# Variants of a minibinder against a bacterial cupin

The target is a bacterial cupin type-2 domain-containing protein.

Target sequence: MFPFFKEQITIGSLQLNFLVDGQDTDGSLVMFEMLVPSNARVPAPHFHVDVDETLYVLEGTLTMLHGADTRLLNPGDKLFIKRGLVHGFTNNHPQTARVLCALSPATIGPTYFRELAEVINAGGPPDMQRVLAIMKQHGLEPVKAS

Starting binder sequence: SPEERLEYLIALLQEAGDKYFMAFATEPEKAPEFKKLYDYAYQELEKLGKEHPELAERVRMALAAFINFGF

All structures and outcomes described here are computational predictions of the interface, not experimental measurements.

## 1. M22I and I67E

Replacing binder residues M22 and I67 gives a predicted loss against the starting design, which remains the parent. In the parent, M22 on helix 1 contacts target A44, K144 and A145, while I67 in the C-terminal loop rests on target L14 and V42. The candidate cannot be placed reliably on the target. A charge beside those two nonpolar residues may be costly, but neither replacement is tested alone.

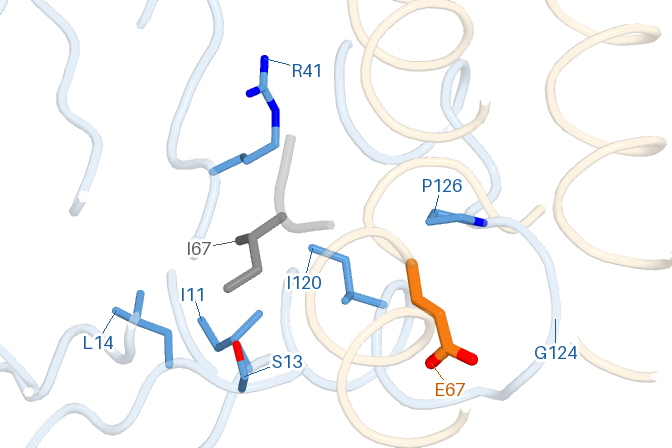
I67E overlaid on the parent's pose, with the old side chain gray, the new one orange and target residues, including I11, L14 and R41, blue. Dashes in these pictures mark polar contacts in a single prediction; the text counts only contacts that most of the models share.

## 2. A64E

A64E, on helix 3, leaves the prediction essentially unchanged and is not kept. Alanine's packing against target G12 and S13 disappears, but the backbone hydrogen bond with S13 persists and another forms. Reliance on the main chain may explain the tolerance.

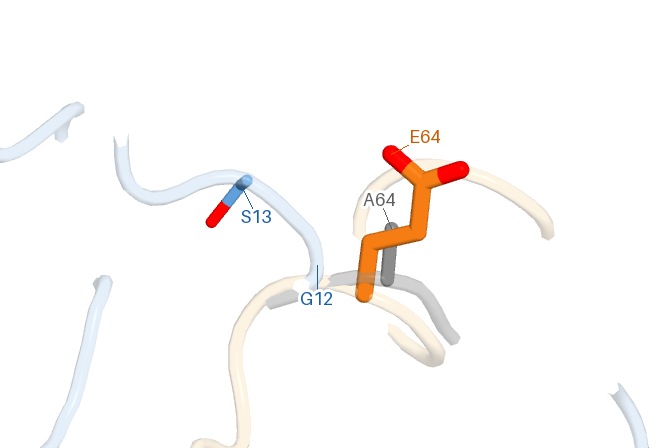
A64E beside target G12 and S13.

## 3. F21M and F69M

Together, F21M and F69M score below the parent and are discarded. Binder F21 contacts target A44 and M128, and binder F69 lies against target I11, F113, L116 and I120. Flexible methionines may fit these surfaces less well than rings, but without a dependable model of the complex the cause remains open.

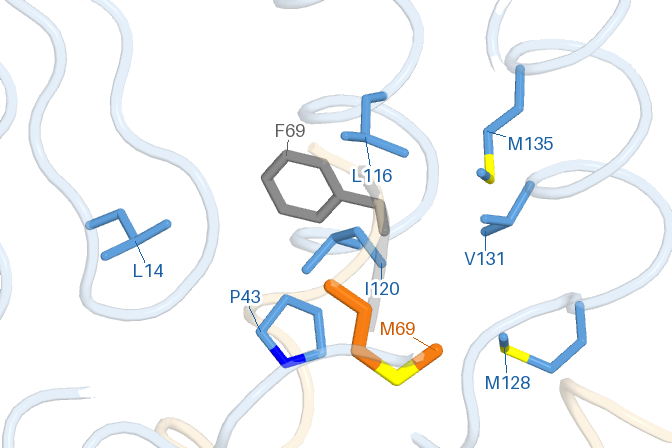
F69M near target L116, I120 and M135.

## 4. A65L

A65L is predicted to be harmless but brings no gain, so the parent stands. This helix 3 position keeps its backbone hydrogen bond with target R41, and leucine additionally reaches target P37, N39 and A40. Lost packing elsewhere, on target M128 and F113, may offset the additions.

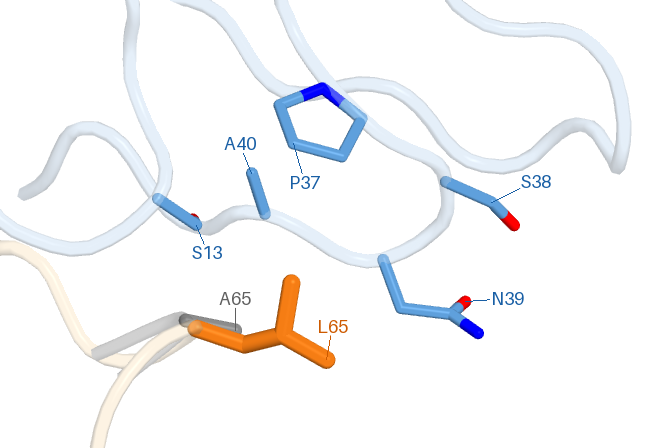
A65L beside target P37, N39 and A40.

## 5. D39A and F69L

Combining D39A with F69L is expected to hurt, and neither is retained. Binder D39, on helix 2, only grazes target P125, whereas binder F69 occupies a hydrophobic patch. The candidate's placement is too uncertain to show new contacts or indicate which replacement is responsible.

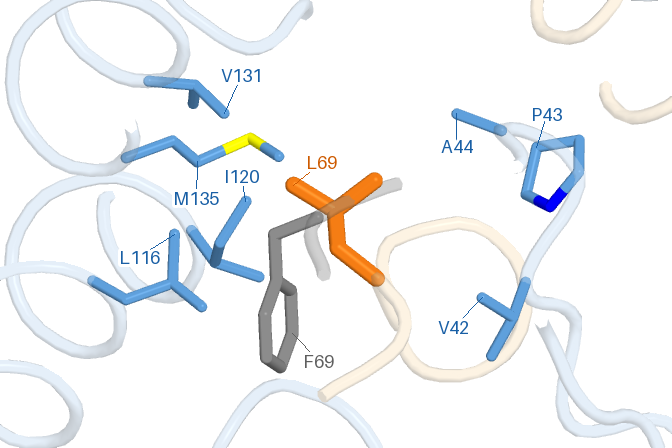
F69L near target V42, L116 and I120.

## 6. F71L

F71L, at the binder's C terminus, scores level with the parent and is set aside. Leucine loses target L14 but preserves packing on target F32, M34, F89 and F113, and its backbone still hydrogen-bonds to target H46 and H87. An aromatic ring therefore appears dispensable in this pocket.

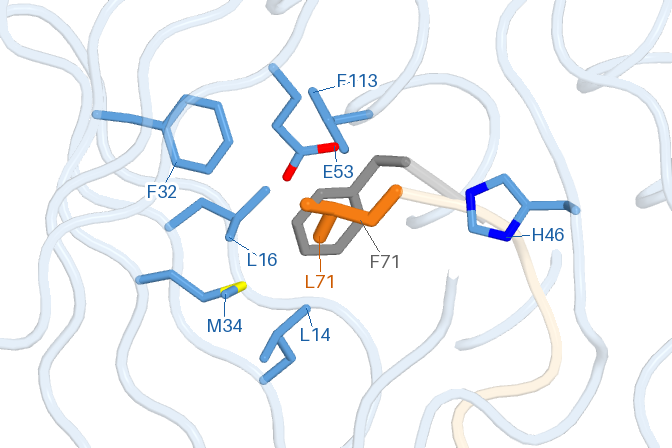
F71L among target L14, F32, M34 and F113.

## 7. A65N

A65N yields a predicted gain and becomes the parent. Asparagine retains the backbone bond with target R41, contacts target N39 and A40, and adds hydrogen bonds to target S13 and the backbone of target S38. Leucine also reaches N39 and A40, without benefit, so the amide's hydrogen bonds probably make the difference.

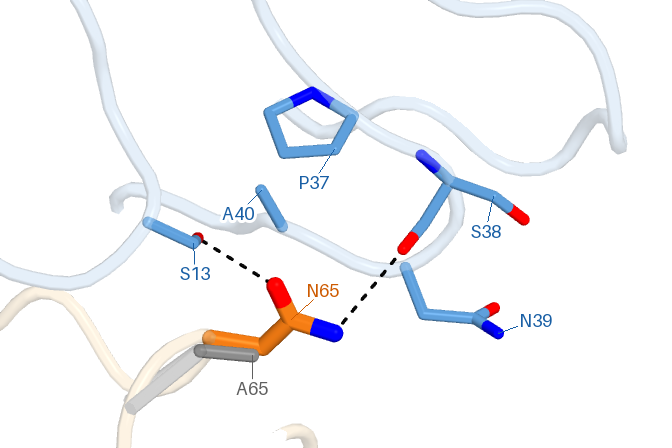
A65N beside target S13, S38, N39 and A40.

## 8. N68Q and F69A

The loop replacements N68Q and F69A make no appreciable difference to the prediction and are not adopted. Either amide at binder position 68 touches target M128. Alanine at 69 keeps target L116 but gives up I11, F113 and I120. The ring may be unnecessary, or new contacts, including a hydrogen bond from binder Q14 to target R41, may compensate.

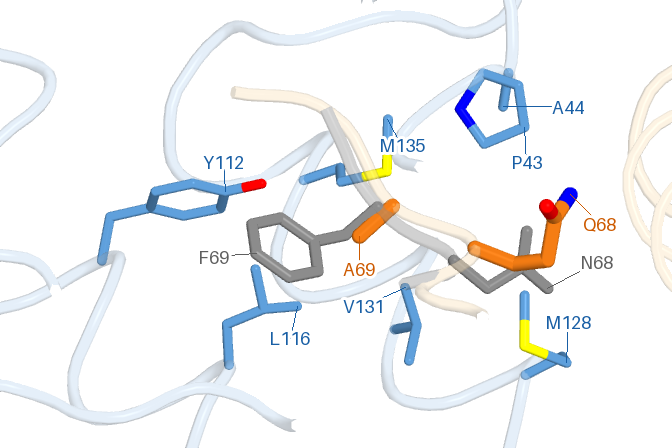
F69A and N68Q near target L116, M128 and M135.

## 9. Y38T and Y42W

With Y38T and Y42W on helix 2, the modelled interaction gets stronger, and both are carried forward. Threonine relinquishes the contacts of binder Y38 with target P125, P126 and M128. Tryptophan loses tyrosine's hydrogen bond to the target G124 backbone but covers target G124, P125 and now P126. A broad ring plausibly suits these prolines, although its contribution is not isolated.

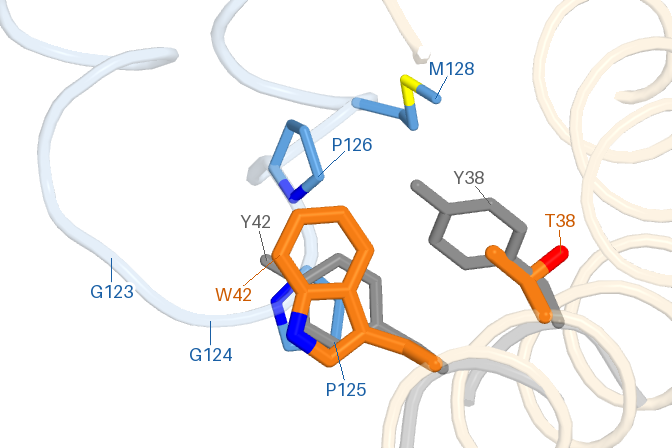
Y42W and Y38T beside target G124, P125, P126 and M128.

## 10. T26E and F69A

The candidate carrying T26E and F69A scores above the parent and succeeds it. On helix 1, glutamate maintains threonine's packing against target K144 and adds a hydrogen bond to that residue's backbone. Binder A69 again touches only target L116, while binder F21 gains target M128 and L132, and binder I67 gains target I11. Glutamate's longer reach, this repacking or both could be responsible.

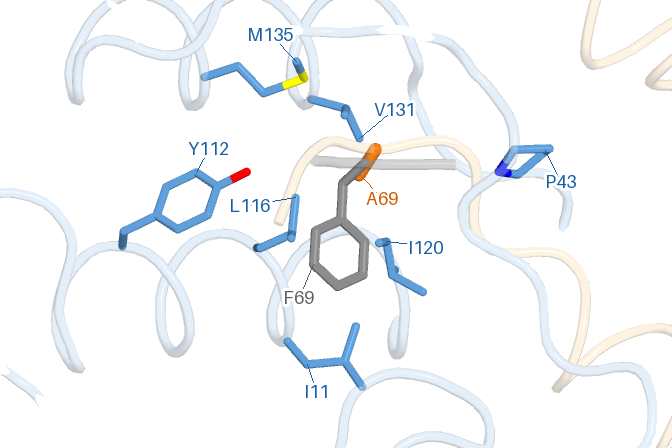
F69A near target I11, L116 and I120.

## 11. D39P

D39P is predicted to be harmful, so aspartate stays. Both residues touch target P125, and the contacts do not explain the loss. Proline lacks a backbone amide hydrogen and may disturb helix 2.

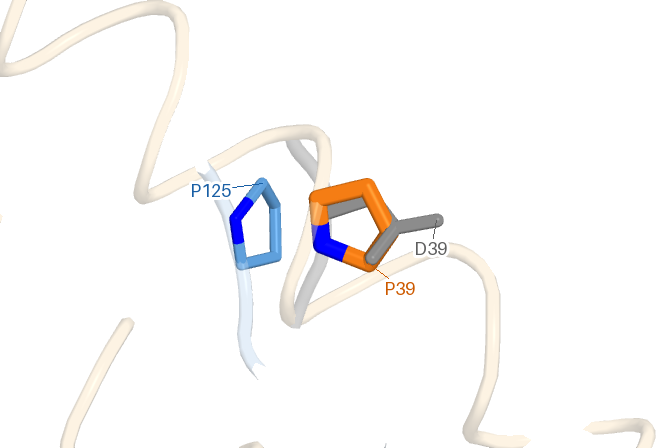
D39P beside target P125.

## 12. E26D and G70P

E26D with G70P weakens the modelled interaction, and the pair is dropped. Aspartate exchanges the hydrogen bond to the target K144 backbone for a salt bridge with that lysine. Proline keeps glycine's backbone bond to target Y112 and adds packing on target V42, H46 and M135, but binder A25, I67 and F71 each lose a contact. Proline may constrain the loop unfavorably, though the shorter acid could also contribute.

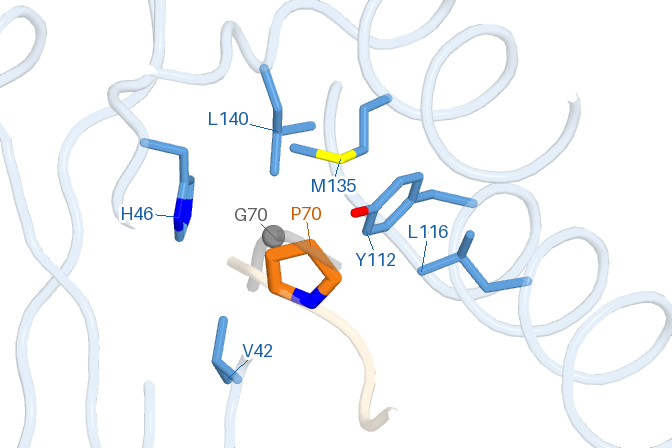
G70P among target V42, H46, Y112 and M135.

## 13. F66N

F66N is expected to help and enters the parent. Phenylalanine at this loop position leans on target P126; asparagine instead packs against target R41 and hydrogen-bonds to it. Binder I67 also regains a backbone bond with R41, suggesting that the small polar residue helps seat the loop along this target strand.

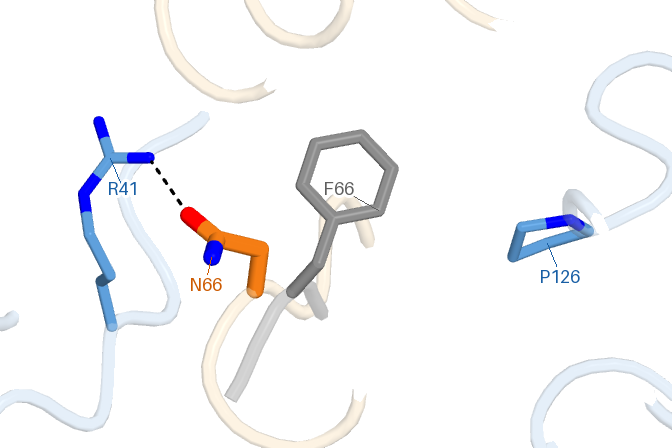
F66N with target R41 and P126.

## 14. N65Q

N65Q produces neither a predicted gain nor a loss, and asparagine remains. The longer amide keeps target N39 and the backbone bond with target R41, but loses target A40 and the hydrogen bonds to target S13 and S38. The contacts do not account for this tolerance, which cautions against crediting those bonds alone for the effect of A65N.

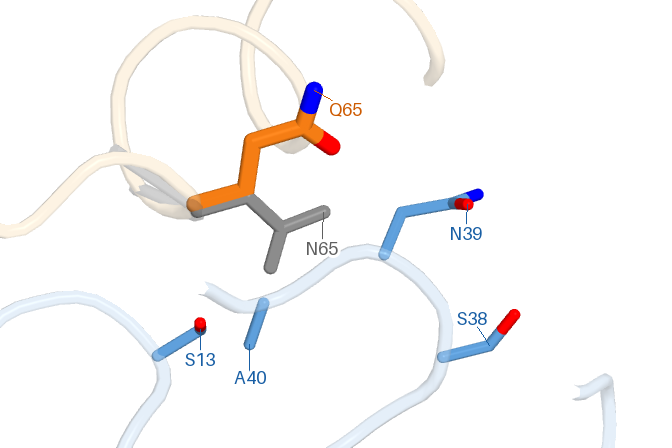
N65Q beside target S13, S38, N39 and A40.

## 15. D39A and F71Y

A predicted loss follows from D39A with F71Y, leaving the parent in place. Alanine has only marginal contact with target P125, where aspartate packs. Tyrosine preserves the backbone bonds to target H46, H48 and H87 but loses target L16 and M34. Its hydroxyl may suit the nonpolar pocket poorly; however, D39A also appears in the unfavorable candidate 5 and may share the blame.

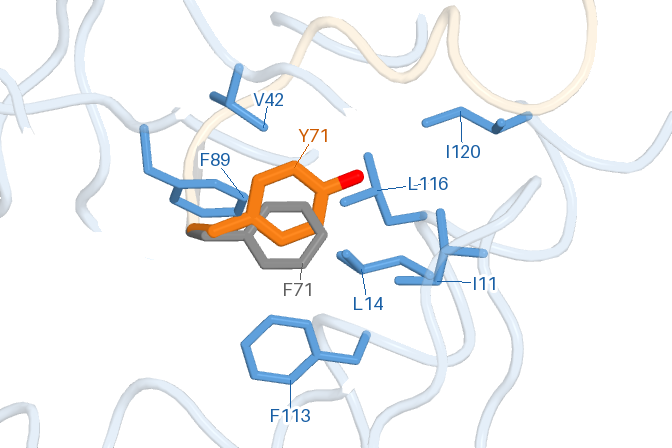
F71Y among target L14, V42, F89 and F113.

## 16. F24L and Q43Y

F24L and Q43Y are jointly predicted to be helpful, and both are kept. On helix 1, leucine contacts target M128, Q129 and L132, just as phenylalanine does. On helix 2, tyrosine reaches target P125, whereas glutamine has no consistent partner. Added ring packing against proline is a plausible cause, but a better fit of leucine cannot be excluded.

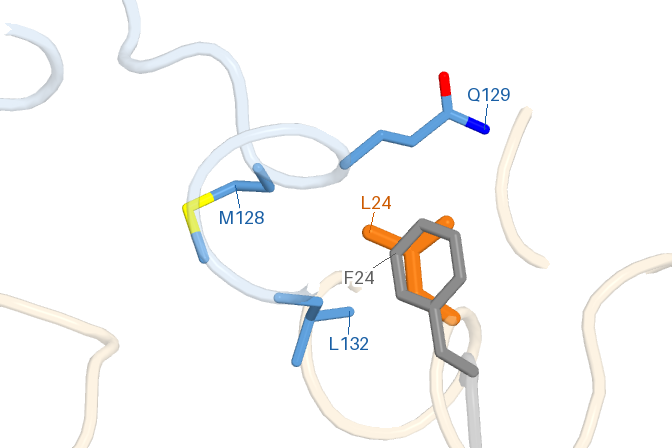
F24L beside target M128, Q129 and L132.

## 17. N68L

N68L scores about the same as the parent and is not carried forward. Leucine retains asparagine's contact with target M128 and adds target P43. This loop position seems to accept polar and nonpolar side chains alike.

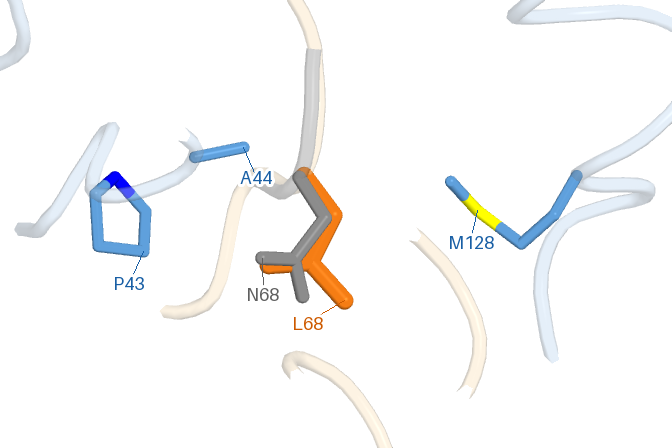
N68L near target P43, A44 and M128.

## Final design and target preferences

Candidate 16 is the best design overall, with a large predicted gain over the start. It carries F24L, T26E, Y38T, Y42W, Q43Y, A65N, F66N and F69A.

Final binder sequence: SPEERLEYLIALLQEAGDKYFMALAEEPEKAPEFKKLTDYAWYELEKLGKEHPELAERVRMALANNINAGF

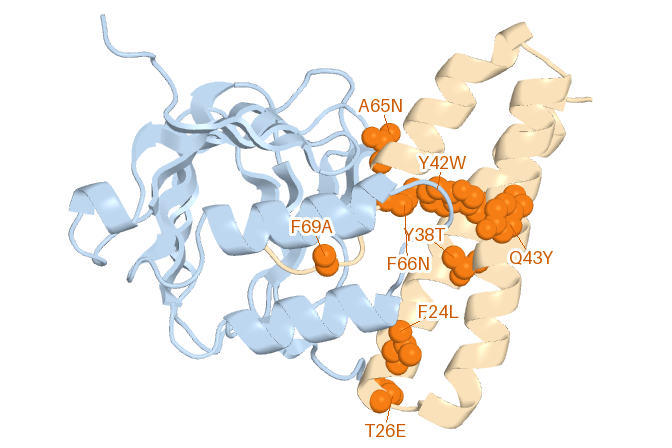
The final complex, with the target pale blue, the binder pale orange and side chains that differ from the start shown as orange spheres.

The predictions favor a binder whose C-terminal segment combines hydrogen bonding with hydrophobic anchoring. Binder positions 64, 65 and 67 pair through their backbones with target S13 and R41, supported by an amide at 65 and asparagine at 66. Binder I67 covers target I11, L14 and V42, and phenylalanine or leucine at 71 fills the pocket around target M34, F89 and F113. Binder positions 64 and 68 are permissive, and alanine suffices at 69 in the combinations tested.

On the helices, the favored arrangement places nonpolar binder F21 and L24 against target M128 and L132, binder E26 beside target K144, and aromatic binder W42 and Y43 over target P125. Binder D18 supplies a salt bridge to target R41.

The predictions disfavor proline at binder position 39. On the less certain evidence of paired replacements, they also argue against alanine at 39, glutamate at 67, proline at 70 and tyrosine at 71.